# Editing a minibinder against ribosomal protein L25

The starting design was a 90-residue minibinder set against the 50S ribosomal protein L25 of Buchnera aphidicola.

Target sequence: METILNVNIRNLIGTNNINKLKNQNKCPAILYSIENKSVPIELDEKEIFKLKFMKNIYLKKIFIILNKKKYLVKIKEIQRHVFKNNILHIDFLFIKQIY

Starting design: GEFEDLSFGVSDAKNPAEGVAALRREIEENRLGPALSVDLIPLKKKGRAVIMIEFRNKDDPSRGYLLFLFFDDEAEARAMLEEAKRIASQ

Here is the predicted structure of the unmutated complex.
Amino acid sequence: METILNVNIRNLIGTNNINKLKNQNKCPAILYSIENKSVPIELDEKEIFKLKFMKNIYLKKIFIILNKKKYLVKIKEIQRHVFKNNILHIDFLFIKQIY
Amino acid sequence: GEFEDLSFGVSDAKNPAEGVAALRREIEENRLGPALSVDLIPLKKKGRAVIMIEFRNKDDPSRGYLLFLFFDDEAEARAMLEEAKRIASQ
């Protein structure tokens, strides 16, 4: 079964700090290209829930929906809270676009 | 719309003129062909917006490129949108 995450672009400027996103039940993330350029994105907490039960998450390819278009990504890195094991930040890597 | 390789660029634009300059620079530097799409995406916070443009590489159409142009004001993004479509489609 494929995992599909709905994501949204977020502000580049530091007017949206990480604490404000957490207060809005959103997880900050970054989408990287192979050329090390990046786009800041965010996921609602319900989207993060889809990742909670995935095994071998770094080996899996995941789809994201950004601006109603489907893209294939993989997880580059996840930062988790030590005690609560909730996800604090995600780095994704673009693989390709799929319509 | 499937690409074998996909990359992207990000630029901030304070106004439509900066947006046009960034768009033309990205097209030339990355050798981008006509855009497949030009979309304006409102960001919920304080009227910000992004123009997202999907290109094919001019020399290798199997390579895609996404350009994200961030604006502090949705009105300025909208003011550029038709010119962005014209520039990007030619």

Every structure and binding outcome described here was computed rather than measured.

The binder met the target mainly through its strands. On strand 1, Leu6 rested against target Tyr71 and Phe94, and Phe8 lay among target residues 31–33 and 37–39. Asp39 and Glu54, on strands 2 and 3, paired with target Lys69, while Phe68 and Phe70 on strand 4 covered target Ile9. Each trial edited the working design, meaning the best so far, and only improvements were carried forward.

Trial 1. Glu26Arg+Glu54Ile changed helix 1 and strand 3. Glu26 had no lasting target contact, whereas Glu54 formed a salt bridge with target Lys69 and hydrogen bonds to Gln97 and Tyr99. The variant was predicted to lose a great deal of affinity. It could not be placed reliably on the target. Isoleucine cannot replace those polar contacts, a plausible cause, although the edits were not separated.

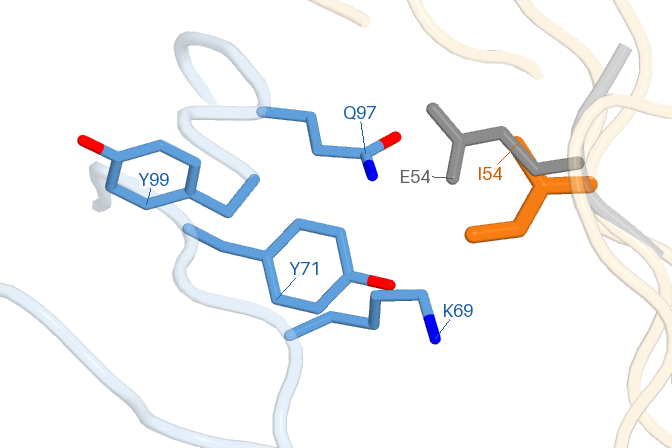
Glu54Ile, with the old side chain gray, the new one orange, and target Lys69, Tyr71, Gln97 and Tyr99 blue. These views use one predicted model apiece and draw its polar contacts as dashes; a bond that most other predictions lack is treated as absent in the text.

Trial 2. Gly1Tyr+Glu54Trp replaced the same glutamate and the terminal glycine, which grazed target Gln97 and Tyr99. This binder was modelled as binding far more weakly than the working design. Its placement was again uncertain. The shared loss of Glu54 suggested that its carboxylate mattered, though each trial included another edit.

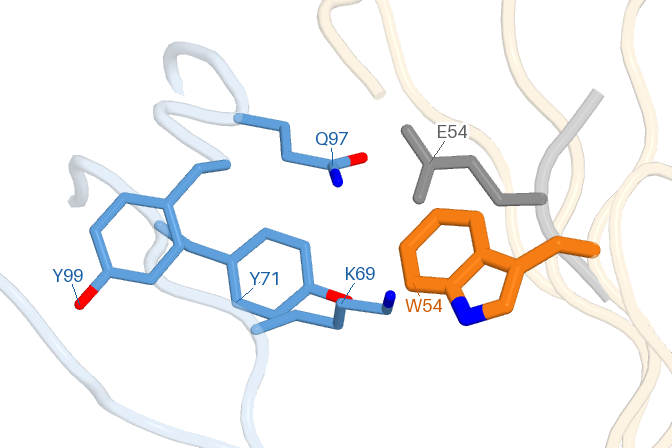
Glu54Trp beside target Lys69, Tyr71, Gln97 and Tyr99.

Trial 3. Leu6Ile reshaped the strand 1 side chain lying against target Tyr71 and Phe94. Predicted binding was judged about equivalent, so leucine stayed. Isoleucine retained those partners, reached target Ile95 and Lys96, and made a backbone hydrogen bond with Ile95. Either hydrophobic isomer apparently suited this aromatic patch.

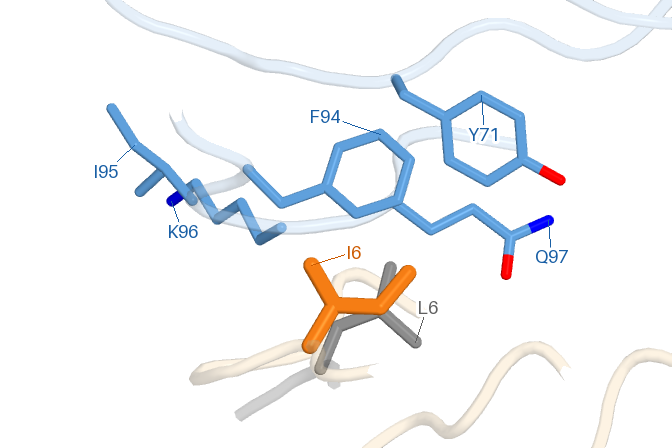
Leu6Ile with target Tyr71 and Phe94 through Gln97.

Trial 4. Tyr65Asp put an acid on strand 4, where tyrosine had brushed target Lys37. One would expect this variant to bind about as tightly as the working design. Asp65 had no persistent partner, while binder Arg63 gained a salt bridge with target Glu35. The ring probably contributed little.

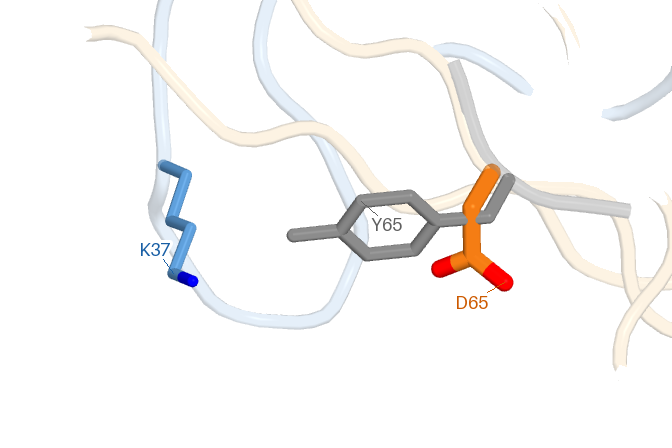
Tyr65Asp near target Lys37.

Trial 5. Asp72Val changed a loop residue that only skimmed target Ile13. The variant lost predicted affinity. No dependable bound structure emerged, so contacts could not explain the loss. A branched, hydrophobic residue may have suited the loop poorly.

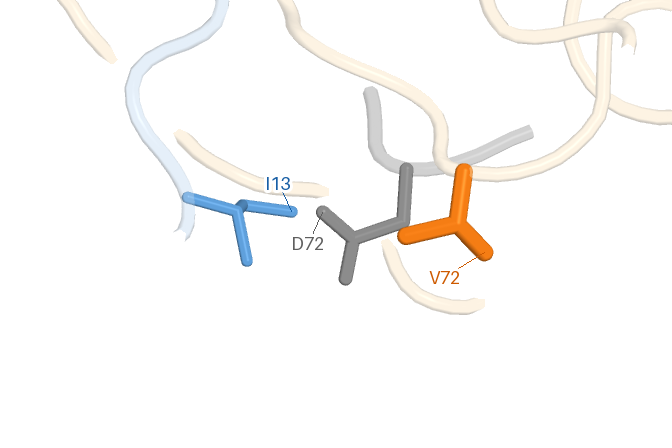
Asp72Val near target Ile13.

Trial 6. Arg48Lys altered a loop residue that hydrogen-bonded to target Asn11 and leaned on Asn11 and Ile13. This binder was computed to bind about as strongly as the working design. Lysine kept only the packing against Asn11, and binder Phe70 picked up target Pro40. Arginine's extra contacts seemed dispensable.

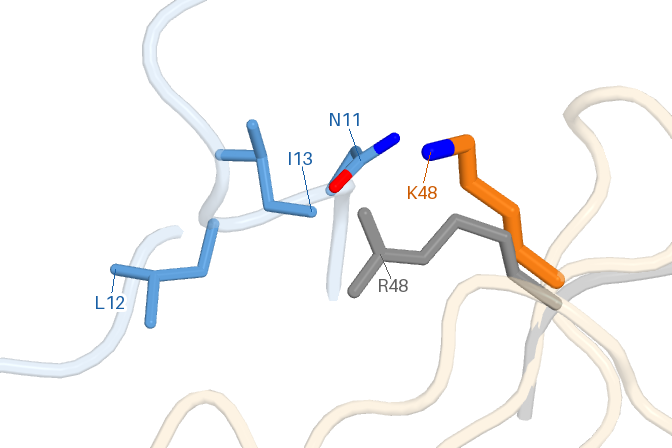
Arg48Lys with target Asn11, Leu12 and Ile13.

Trial 7. Phe3Leu+Asp39Ser changed strands 1 and 2. Phe3 had touched target Gln97, while Asp39 had hydrogen-bonded to target Asn67 and paired with Lys69. Predicted binding was judged roughly unchanged. Leu3 still met Gln97 and Ser39 kept the hydrogen bond, but the salt bridge disappeared and binder Arg48 released target Asn11. The charge at position 39 therefore looked nonessential, unless the edits offset each other.

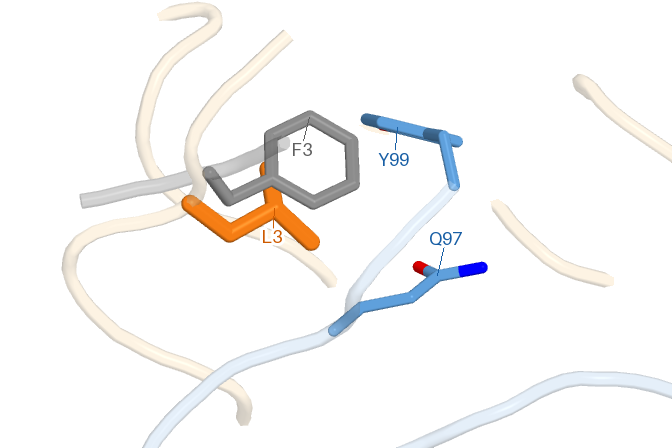
Phe3Leu beside target Gln97 and Tyr99.

Trial 8. Glu4Ile replaced a strand 1 residue with no stable target contact. One would expect this variant to bind more tightly, and it became the working design. Ile4 packed against target Tyr99 and formed a backbone hydrogen bond with Gln97. Binder Glu2 gained a backbone bond with target Tyr99, and binder Phe3 reached target Leu72 and Lys96. Isoleucine favors extended strands, so it probably helped the two backbones pair while adding nonpolar contact.

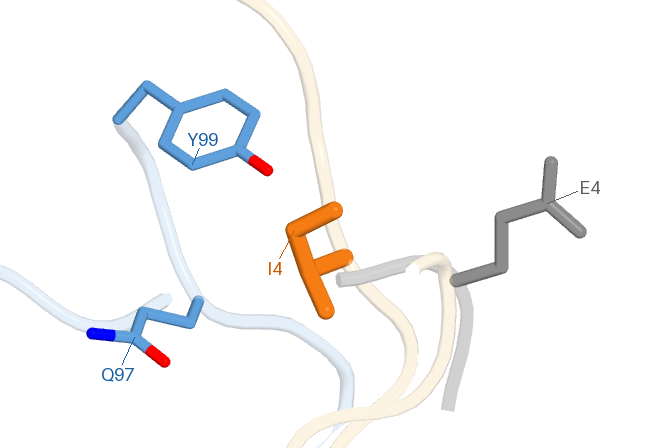
Glu4Ile beside target Gln97 and Tyr99.

Trial 9. Leu6Ile+Arg48Thr revisited the leucine against target Tyr71 and Phe94, and the arginine, by now only grazing target Asn11 and Ile13. The variant gained predicted affinity, and both edits were kept. Ile6 added target Lys96 and Gln97, and Thr48 hydrogen-bonded to Asn11. Elsewhere, binder Phe3 reached target Phe63 and binder Lys44 paired with target Glu42. Leu6Ile alone had been neutral, hinting at a role for threonine's hydroxyl, but that trial preceded Glu4Ile, so the credit remained unresolved.

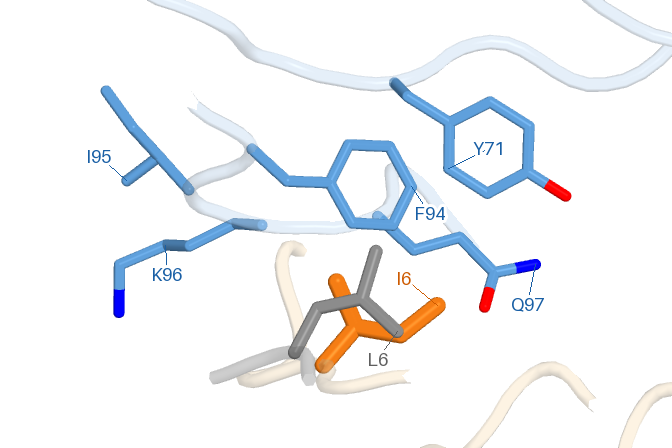
Leu6Ile among target Tyr71, Phe94, Ile95, Lys96 and Gln97.

Trial 10. Phe3Tyr+Ile6Glu made strand 1 more polar. Phe3 had contacted target Phe63, Leu72, Lys96 and Ile98, and Ile6 had contacted target Tyr71, Phe94, Lys96 and Gln97. This binder was predicted to bind far more weakly than the working design. Tyr3 lost Phe63 and Leu72, and Glu6 lost Tyr71. Pressing a carboxylate against an aromatic patch was probably costly, though this trial alone could not divide the blame.

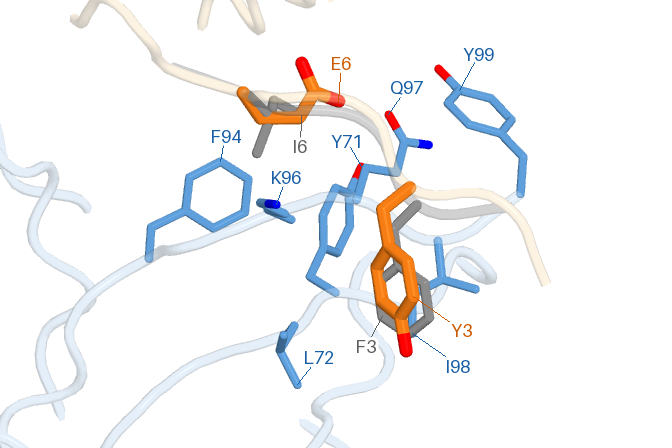
Phe3Tyr+Ile6Glu with target Tyr71, Leu72, Phe94 and Lys96 through Tyr99.

Trial 11. Asn30Arg+Asp72Asn changed helix 1 and a loop, at positions then lacking consistent target contact. Predicted binding was judged better, and both edits entered the working design. Arg30 formed a salt bridge with target Glu35, while Asn72 remained unengaged. A long, positive side chain reaching that acid offered the likeliest explanation, but a contribution from the loop could not be excluded.

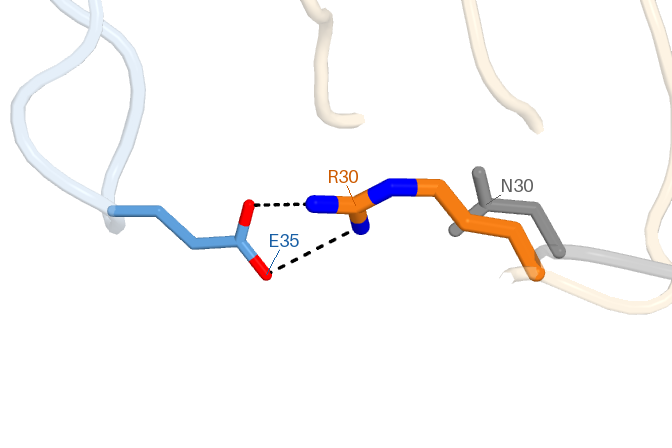
Asn30Arg near target Glu35.

Trial 12. Phe3Tyr, now alone, added a hydroxyl to the ring lying against target Phe63, Leu72, Lys96 and Ile98. One would expect about equally tight binding, and the edit was not kept. Tyr3 again lost Phe63 and Leu72. Binder Glu2 also stopped packing against target Tyr99, and binder Lys44 lost a hydrogen bond to target Gln24. This tolerance pointed to Ile6Glu as the main problem in trial 10.

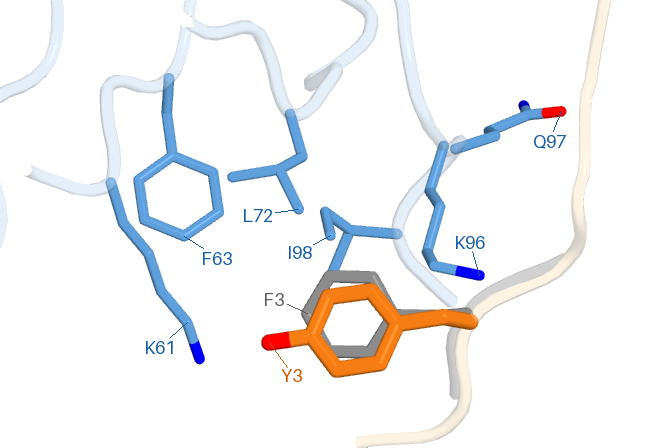
Phe3Tyr among target Lys61, Phe63, Leu72 and Lys96 through Ile98.

Trial 13. Glu2Ser shortened a strand 1 residue that met target Tyr99 through packing, backbone pairing and a further hydrogen bond. The variant roughly kept its predicted affinity, so Glu2 stayed. Serine preserved the packing and the backbone bond, suggesting that the main chain mattered more here than the carboxylate.

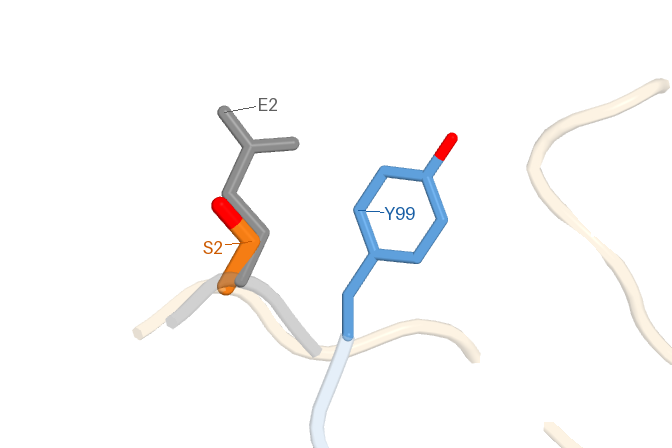
Glu2Ser beside target Tyr99.

Trial 14. Asp5Arg reversed the charge of a strand 1 residue salt-bridged to target Lys96. This binder was modelled as binding far more weakly than the working design. Arg5 found no steady partner, binder Glu2 lost its backbone bond and packing with target Tyr99, and binder Phe3 left target Phe63. A new hydrogen bond from binder Arg56 to Tyr99 did not compensate. Repulsion from Lys96 probably loosened the end of the strand.

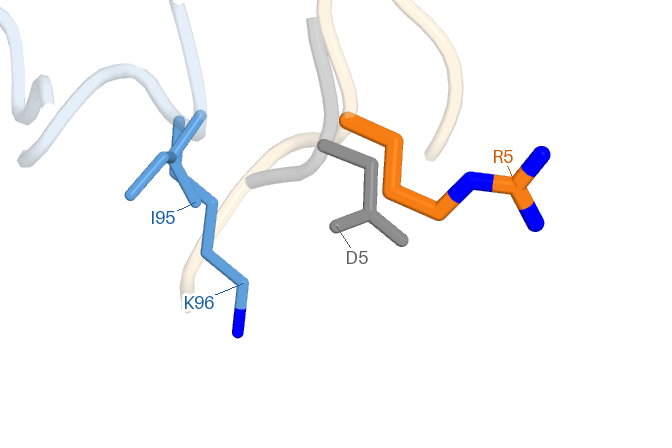
Asp5Arg with target Ile95 and Lys96.

Trial 15. Ile4Ser replaced the residue that lay against target Gln97 and Tyr99 and paired with the Gln97 backbone. Predicted binding was judged worse. Ser4 held no lasting contact, and binder Glu2 and Phe3 suffered the same losses as in trial 14. Like glutamate before it, serine apparently lacked the nonpolar bulk and strand preference to secure this segment.

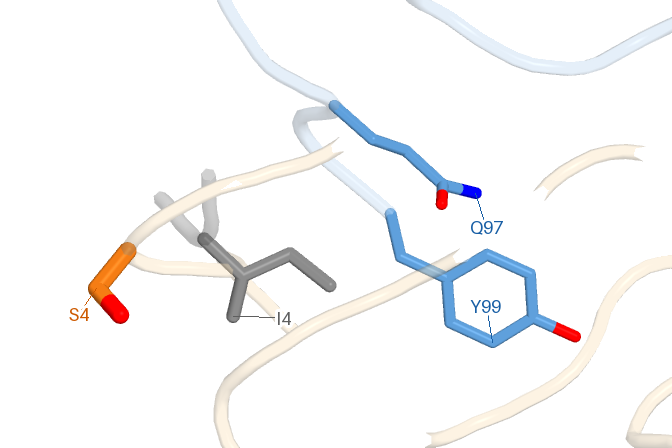
Ile4Ser beside target Gln97 and Tyr99.

Trial 16. Phe8His+Phe70Tyr changed rings on strands 1 and 4. Phe8 had nestled among target Leu31, Tyr32, Ser33, Lys37, Ser38, Val39 and Phe94, while Phe70 had covered target Ile9 and Leu12. One would expect this variant to bind far more weakly. Its position on the target was too uncertain to assign contacts. More polar rings probably suited these largely hydrophobic sites poorly, but either edit could have been responsible.

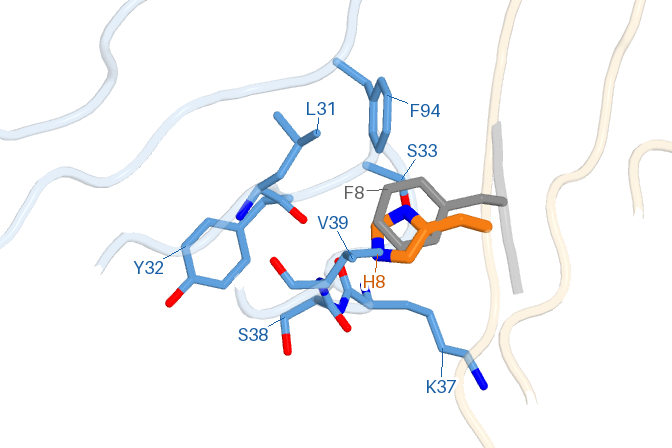
Phe8His among target Leu31, Tyr32, Ser33, Lys37, Ser38, Val39 and Phe94.

Trial 17. Phe3Ser removed the strand 1 ring that touched target Phe63, Leu72, Lys96 and Ile98. The variant gained predicted affinity and became the working design. Ser3 touched only Lys96, and binder Ile4 lost its packing against target Gln97. The contacts did not explain the gain, although the earlier tolerance of leucine and tyrosine also suggested that phenylalanine was unnecessary here.

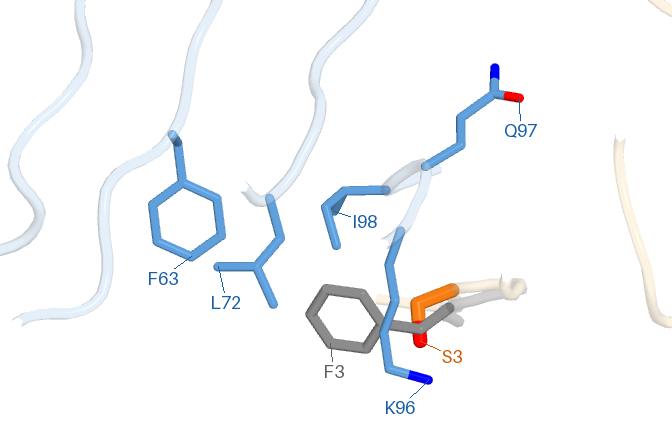
Phe3Ser with target Phe63, Leu72 and Lys96 through Ile98.

The best design overall carried Phe3Ser+Glu4Ile+Leu6Ile+Asn30Arg+Arg48Thr+Asp72Asn. It was predicted to bind far better than the starting design, with a confidently modelled interface.

Final design: GESIDISFGVSDAKNPAEGVAALRREIEERRLGPALSVDLIPLKKKGTAVIMIEFRNKDDPSRGYLLFLFFNDEAEARAMLEEAKRIASQ

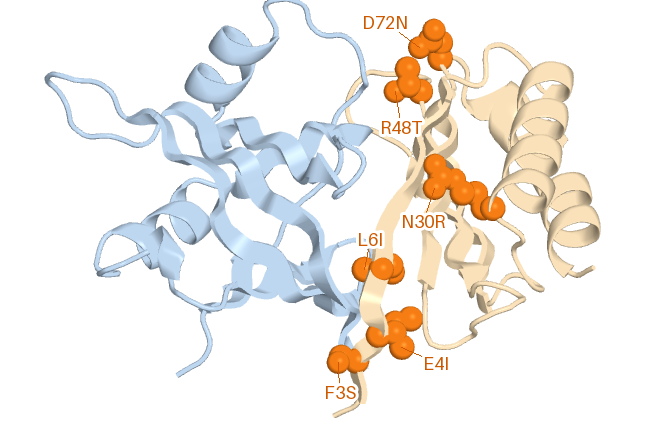
The final complex, with the target pale blue, the binder pale orange, and side chains that differ from the start as orange spheres.

The predictions favored a binder whose first strand paired with the target backbone at Ile95, Gln97 and Tyr99. Along that binder strand, they preferred a hydrophobic strand former such as isoleucine at position 4, an acid at 5 facing target Lys96, and an aliphatic side chain at 6 against target Tyr71 and Phe94. Serine was tolerated at position 2 and did best among the residues tried at 3.

On the less direct evidence of paired edits, they favored phenylalanines at binder positions 8 and 70, glutamate at 54 for target Lys69, arginine at 30 for target Glu35, and threonine at 48 for target Asn11. They argued against a positive charge at binder position 5, polar residues at 4, an acid at 6 and valine at 72, and probably also against hydrophobic replacements at 54 or more polar rings at 8 and 70 together.